# Side-chain replacements in a minibinder against a STAS/SEC14 domain-containing protein

The target is a STAS/SEC14 domain-containing protein from Actinomycetota.

Target sequence: MAVEVETVGPAQLEWDTGQRRGVLRFVEHGRGGRVEAERLVRRLQGWVGDSAVPYDFLVDCSEIVDVDASWRAIWGEHFRADRDHATLAWFNANPRIQLIVLMFIKGTGVTGQAFATEDEARDWLSGQRVPS

Starting binder sequence: SKKRKEIIEEIEDLIELAIELMAEFAEKYLGEGDDDDDEEEIMEKILKFYSDVLKALLKLIKQILKKLQ

In silico complex, binder last:
């Protein structure tokens, strides 16, 4: 099963075609800005396609120091548009990123939640896919 | 102490971020508002957002302050 990868500066986006899951992480301690966000969003849109088929998106915040206003706006525009089909989970966020994530969810209306650990985030995403 | 100064700076930086996010939300909501939107309803949404930011900020500051223990 193919996993596609795009890396821009410190930011790396993986896409698991079979699971329809994007995973965003920083491969080095750093900050996210406009260039990284623009390129990664364009790539994600290509992988997701135009289908109404749901996908999820997992963010490993371990190495994310900060993300600037352009990064927030570019990802916000994307997930606001996809809010009915995307489900997001974040983990290992520092206090700045925790605040950004909370406000991101409120500003976009996307289904999402932050967690202390990777296992909690992944378990939650799995639960979102299983019909009651 | 050096540790105390670093924690105070972390809290100050977090407060500055909260203010920035509040301003971004207000600009977006006011600039993207529908002409038919009720001004009272728009203000209520902005005030609700500010309240949520302040509650989240307080919780995060308390977490940061625990580093002094």
């Amino acid at each position: 099963m193919a996993v596609e990868v795009e890396t821009v500066g410190p930011a790396q986006l993986e896409w698991d075609t079979g699971q329809r899951r994007g995973v965003l992480r920083f491969v080095e301690h750093g900050r996210g800005g406009r260039v990284e966000a623009e390129r990664l969003v364009r790539r994600l849109q290509g992988w997701v396609g135009d289908s109404a088929v749901p996908y999820d998106f997992l963010v490993d915040c371990s190495e994310i120091v900060d993300v600037d206003a352009s990064w927030r706006a570019i990802w916000g525009e994307h997930f606001r548009a996809d809010r009915d089909h995307a489900t997001l989970a974040w983990f290992n966020a520092n206090p700045r990123i925790q605040l950004i994530v909370l406000m991101f969810i409120k500003g976009t209306g996307v289904t999402g939640q932050a967690f202390a650990t990777e296992d909690e985030a992944r378990d939650w995403l799995s639960g979102q896919r299983v019909p009651s | 102490s050096k540790k105390r100064k670093e924690i105070i700076e972390e809290i100050e930086d977090l407060i500055e971020l909260a203010i920035e996010l509040m301003a971004e939300f207000a600009e977006k909501y006011l600039g993207e508002g529908d002409d038919d939107d009720d001004e009272e309803e728009i203000m209520e949404k902005i005030l609700k957002f500010y309240s949520d930011v302040l509650k989240a900020l307080l919780k995060l500051i308390k977490q940061i302050l625990k580093k002094l223990q």

All structures and binding outcomes described here are computed predictions rather than experimental measurements.

## Round 1: L17Y/A18M/A56R

The replacements L17Y/A18M/A56R rank far lower than the starting design, which remains the template. In the template, binder Leu17 lies against target Arg96, Leu99 and Ile100, while Ala18 and Ala56 graze target Leu99. The variant cannot be placed reliably on the target. Enlarging these side chains may crowd a close hydrophobic fit, although no single replacement can be blamed.

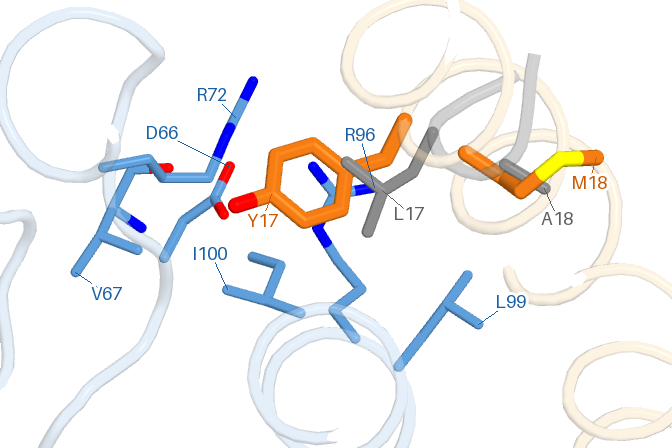
L17Y and A18M, laid onto the template's pose near target Arg96, Leu99 and Ile100, with old side chains gray, new ones orange and target residues blue. Here and below, any dashes link polar atoms that lie close in one sampled model; the description keeps to bonds found in a majority of the models.

## Round 2: L14G

With L14G, predicted affinity falls sharply, and the template is unchanged. Leu14, in the binder's first helix, rests on target Arg96 and Leu99, whereas glycine hardly reaches Leu99. Binder Leu21 also loses touch with target Ile100. Removing the side chain probably uncovers nonpolar surface, and glycine's flexibility may weaken the helix.

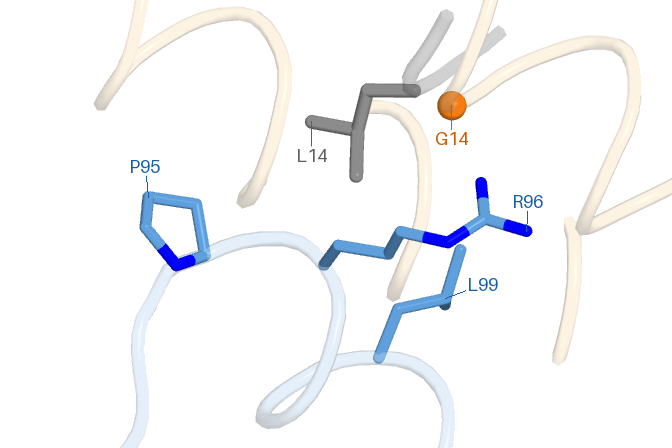
L14G beside target Pro95, Arg96 and Leu99.

## Round 3: F49Y

F49Y ranks higher and is carried into the template. Phe49, in the binder's second helix, contacts target Met103 and Lys106, and tyrosine retains the Met103 contact. Binder Lys48 no longer sits close to the similarly charged Lys106, though Leu21 loses its contact with target Ile100. Reduced repulsion may contribute, and a hydroxyl-bearing ring could suit a partly exposed site, but the contacts do not settle the cause.

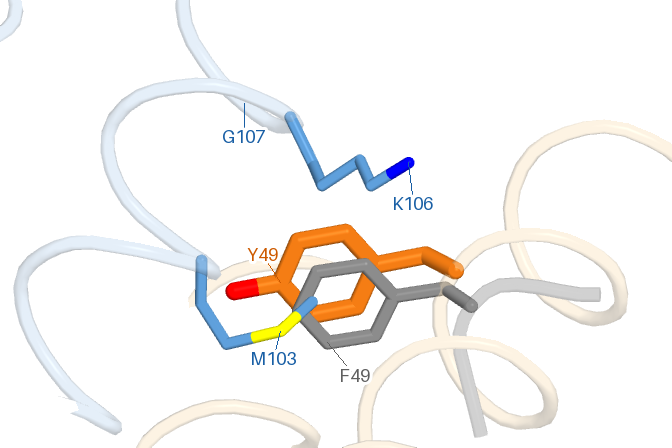
F49Y with target Met103, Lys106 and Gly107.

## Round 4: A18V/K28R/A56P

The combination A18V/K28R/A56P is strongly disfavored by the calculation and is discarded. Binder Val18 and Pro56 pack against target Leu99 and Leu102, respectively, where the alanines made only glancing contact. Lys28 lay near target Arg80, while Arg28 brushes Ala73. The added packing does not explain the loss. A plausible cause is the proline, which lacks the backbone NH needed for hydrogen bonding within the second helix.

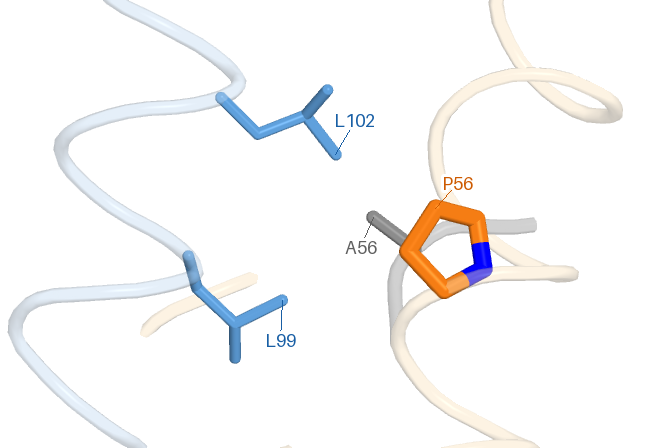
A56P beside target Leu99 and Leu102.

## Round 5: E20Q/F25K/V53K

For E20Q/F25K/V53K, predicted affinity drops steeply, leaving the template in place. No dependable model of the complex emerges. In the template, binder Glu20 forms a salt bridge with target Arg72, Phe25 skims Gly107 and Val53 meets Met103. Neutralizing the acid while putting lysines at nonpolar positions probably suits neither the hydrophobic patch nor its positively charged border.

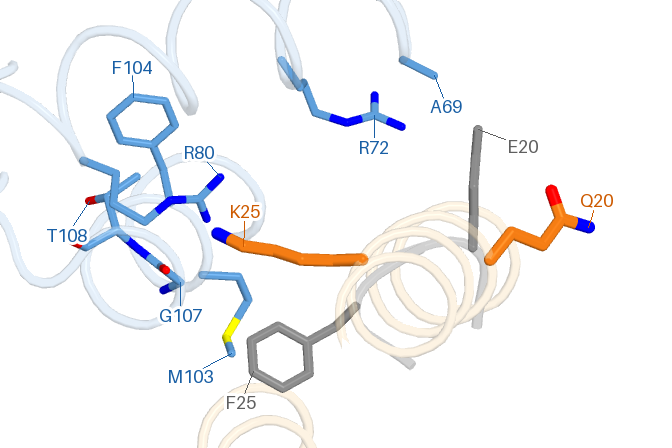
E20Q and F25K, laid onto the template's pose near target Arg72, Met103 and Gly107.

## Round 6: K28W/I42A/A56V

K28W/I42A/A56V is favored by the calculation and becomes the template. Binder Trp28 packs against target Arg80, replacing a like-charge encounter with an aromatic surface of the kind arginine often rests on. Val56 engages target Leu99, Leu102 and Met103 more fully than alanine did, and binder Phe25 settles against Gly107. Position 42 makes no lasting target contact with either side chain. The changes at 28 and 56 are both plausible contributors, but this round cannot separate them.

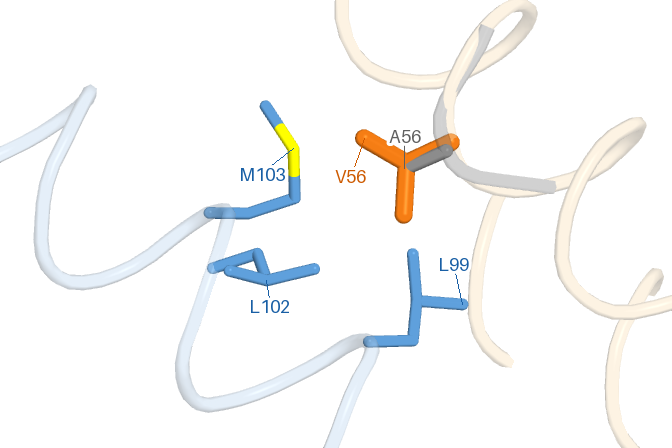
A56V among target Leu99, Leu102 and Met103.

## Round 7: D13S

D13S leaves predicted affinity essentially unchanged and is not adopted. Asp13, in the binder's first helix, only brushes target Arg96 in the template, while serine forms a hydrogen bond to it. Such a bond may gain little because it competes with hydrogen bonds to water.

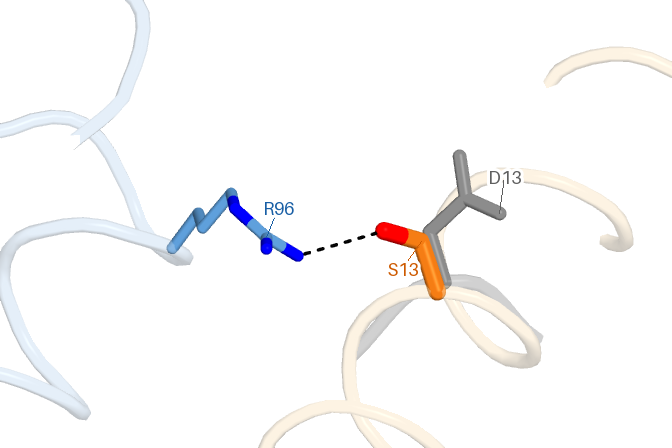
D13S next to target Arg96.

## Round 8: E24D/V53A/I64A

The variant E24D/V53A/I64A ranks about level with the template, which is retained. Binder Asp24 preserves the salt bridge to target Arg72 but loses glutamate's packing on Ala69. Ala53 still reaches target Met103, whereas Ala64 gives up isoleucine's contact with Pro95. Elsewhere, binder Leu14 now meets Pro95 and Asp13 pairs with Arg96. Either the trimmed atoms matter little or these new contacts compensate.

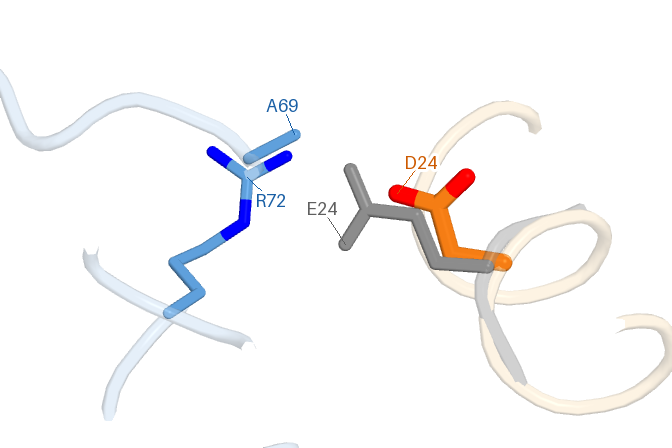
E24D with target Ala69 and Arg72.

## Round 9: I19K

With I19K, the ranking hardly moves, and the template stays the same. Neither isoleucine nor lysine at this first-helix position touches the target consistently, which probably explains why a charge is tolerated. Binder Leu14 gains contact with target Pro95, without evident benefit.

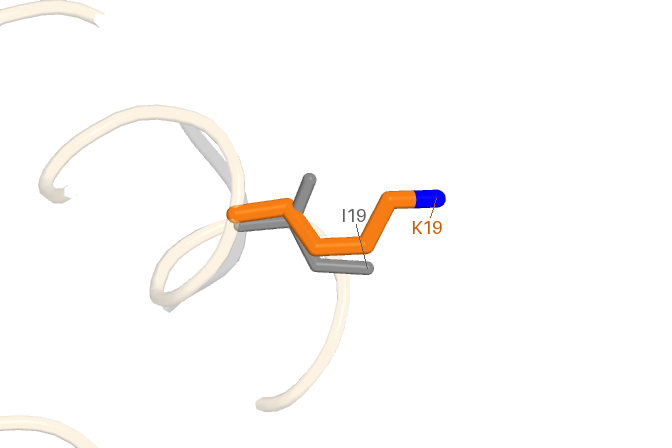
I19K, with no target residue close enough to be drawn.

## Round 10: L14F/E24M/D52E

L14F/E24M/D52E ranks far below the template and is set aside. Binder Phe14 extends leucine's contact with target Leu99 to Pro95 and Arg96. Met24 lies against target Arg72 and Ala73 but cannot keep the salt bridge, while Glu52 adds one with Lys106. Binder Trp28 gains contacts, yet Leu60 and Ile64 part from target Gln98 and Pro95. The bulky ring may displace the end of the second helix, and the lost charge pair may add to the cost.

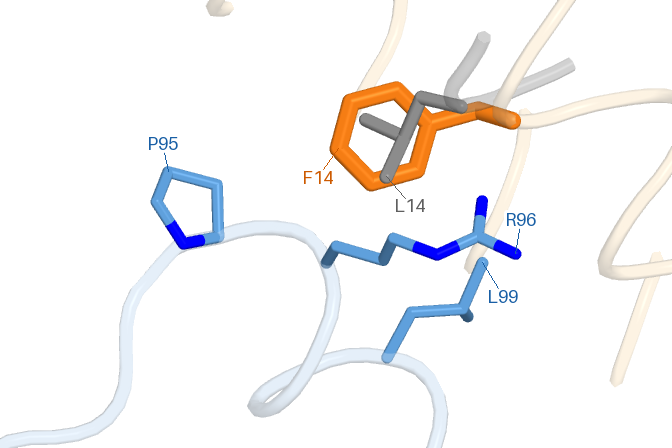
L14F against target Pro95, Arg96 and Leu99.

## Round 11: F25H/Y49M/V56I

Predicted affinity falls with F25H/Y49M/V56I, so the template stands. Binder His25 trades phenylalanine's contact with target Gly107 for packing on Met103 and a hydrogen bond to its backbone. Met49 keeps Met103 but also loses Gly107. Ile56 packs only against target Leu102, whereas valine additionally met Leu99 and Met103. The new hydrogen bond appears insufficient to offset the lost packing, though the individual effects are unresolved.

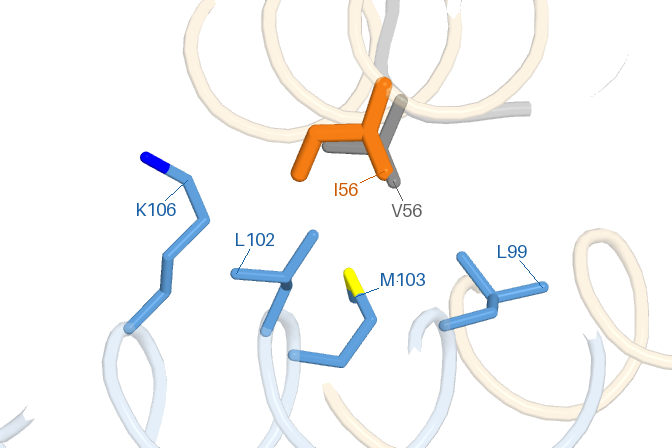
V56I near target Leu99, Leu102, Met103 and Lys106.

## Round 12: L14A/L21V/Y49M

The calculation heavily disfavors L14A/L21V/Y49M, and none of the replacements is kept. Binder Ala14 scarcely reaches target Leu99. Val21 holds Met103 but loses leucine's contacts with Arg72 and Leu99, and Met49 exchanges Gly107 for Lys106. Binder Val56, Leu60 and Ile64 also lose packing. Shortening both leucines probably hollows out the interface, consistent with the result for L14G.

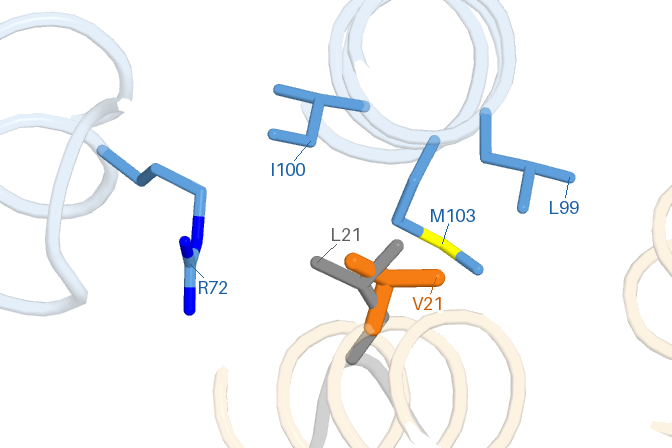
L21V with target Arg72, Leu99, Ile100 and Met103.

## Round 13: L14E

L14E causes a large fall in predicted affinity and is rejected. The binder's new glutamate forms a salt bridge with target Arg96 but no longer packs against Leu99. Charge pairing seems a poor substitute for nonpolar contact here. Since glycine also fails alone, and variants containing alanine or phenylalanine fare badly, position 14 appears to need both the hydrophobicity and the shape of leucine.

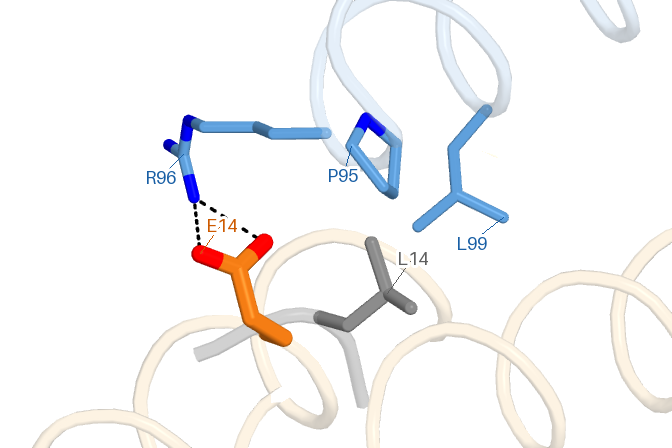
L14E beside target Pro95, Arg96 and Leu99.

## Round 14: A26R/E32K/V53A

Predicted affinity rises with A26R/E32K/V53A, which becomes the template. Binder positions 26 and 32 have no persistent target contact before or after replacement. Ala53 meets target Met103 as valine did, and binder Leu14 gains contact with Pro95. These contacts do not account for the improvement, since both Ala53 and the Pro95 contact appeared in round 8 without a gain. An indirect effect on the binder's helices is possible.

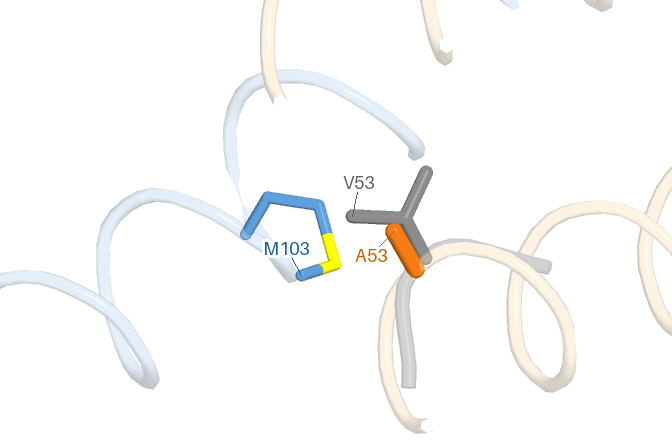
V53A next to target Met103.

## Round 15: I7V/D13S/D38S

I7V/D13S/D38S is neither favored nor disfavored, and the template is kept. Binder positions 7, in the first helix, and 38, in the loop, remain without stable target contacts. Ser13 again turns a marginal contact with target Arg96 into a hydrogen bond, with no apparent advantage, as in round 7.

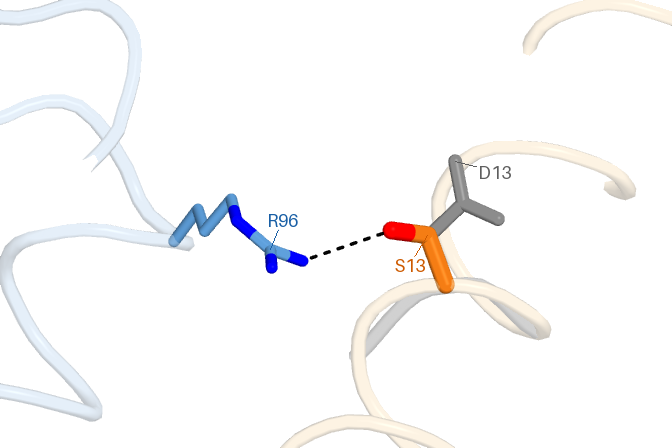
D13S alongside target Arg96.

## Round 16: L17M/L21W/I64Y

The set L17M/L21W/I64Y ranks much lower and is not carried forward. In the template, binder Leu17 and Leu21 together cover target Leu99, Ile100 and Met103, and Ile64 rests on Pro95. The variant's bound arrangement is too uncertain to assign contacts. Crowding is a reasonable inference, particularly from tryptophan at position 21, although that replacement is not tested alone.

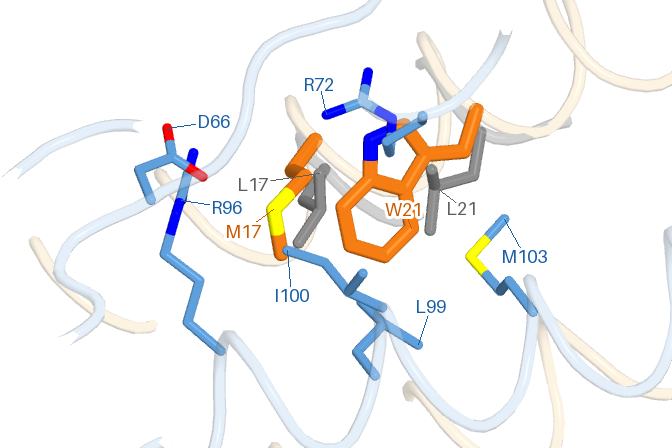
L21W and L17M near target Arg72, Arg96, Leu99, Ile100 and Met103.

## Round 17: E24D/V56A/Q69N

After E24D/V56A/Q69N, predicted affinity is much the same, so the template is retained. Binder Asp24 again keeps the salt bridge to target Arg72, and position 69 stays clear of the target. Ala56 only grazes target Leu99 and Met103 and loses Leu102, while binder Tyr49 gains contact with Lys106. Valine therefore seems dispensable in this setting, which cautions against crediting it with the gain in round 6.

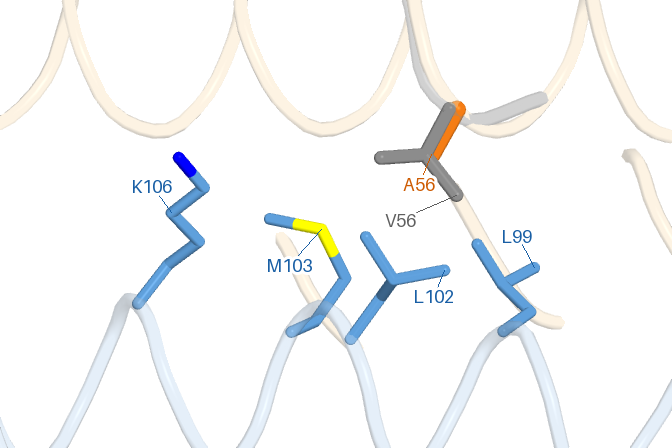
V56A near target Leu99, Leu102, Met103 and Lys106.

## The final design and what the target favors

The best design is the template from round 14, carrying A26R/K28W/E32K/I42A/F49Y/V53A/A56V. It ranks far higher than the starting design, and its interface is predicted with confidence.

Final binder sequence: SKKRKEIIEEIEDLIELAIELMAEFREWYLGKGDDDDDEEEAMEKILKYYSDALKVLLKLIKQILKKLQ

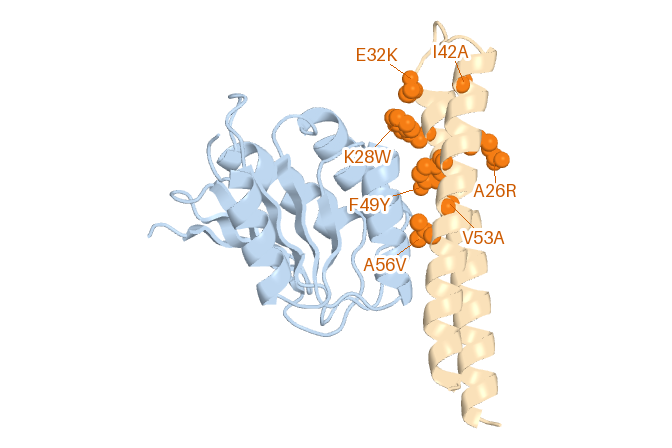
The final complex, with the target pale blue, the binder pale orange and side chains that differ from the start shown as orange spheres.

The predictions favor a closely fitted nonpolar face over target Leu99, Ile100, Leu102 and Met103. Binder Leu14, Leu17 and Leu21 supply it from the first helix, with the evidence strongest for Leu14, the only one replaced alone. On the second helix, small nonpolar side chains, alanine or valine, suit positions 53 and 56. Leu60 extends the face across target Gln98 and Leu99, while Ile64, on Pro95, appears less essential.

Around this patch, the favored designs place acids at binder positions 20 and 24 against target Arg72, with either glutamate or aspartate serving at 24. Aromatic residues complete the border: Phe25 on target Gly107, Trp28 on Arg80, and Tyr49 on Met103 and Gly107. Of these, only tyrosine is shown to help on its own.

The calculations argue against shrinking or charging position 14. Less directly, because these replacements come in combinations, they also disfavor large aromatic rings in place of the central leucines, basic residues on the nonpolar face, proline within the second helix and removal of the acids facing Arg72. An added hydrogen bond or salt bridge gives no assurance of higher predicted affinity, especially when it comes at the expense of hydrophobic packing.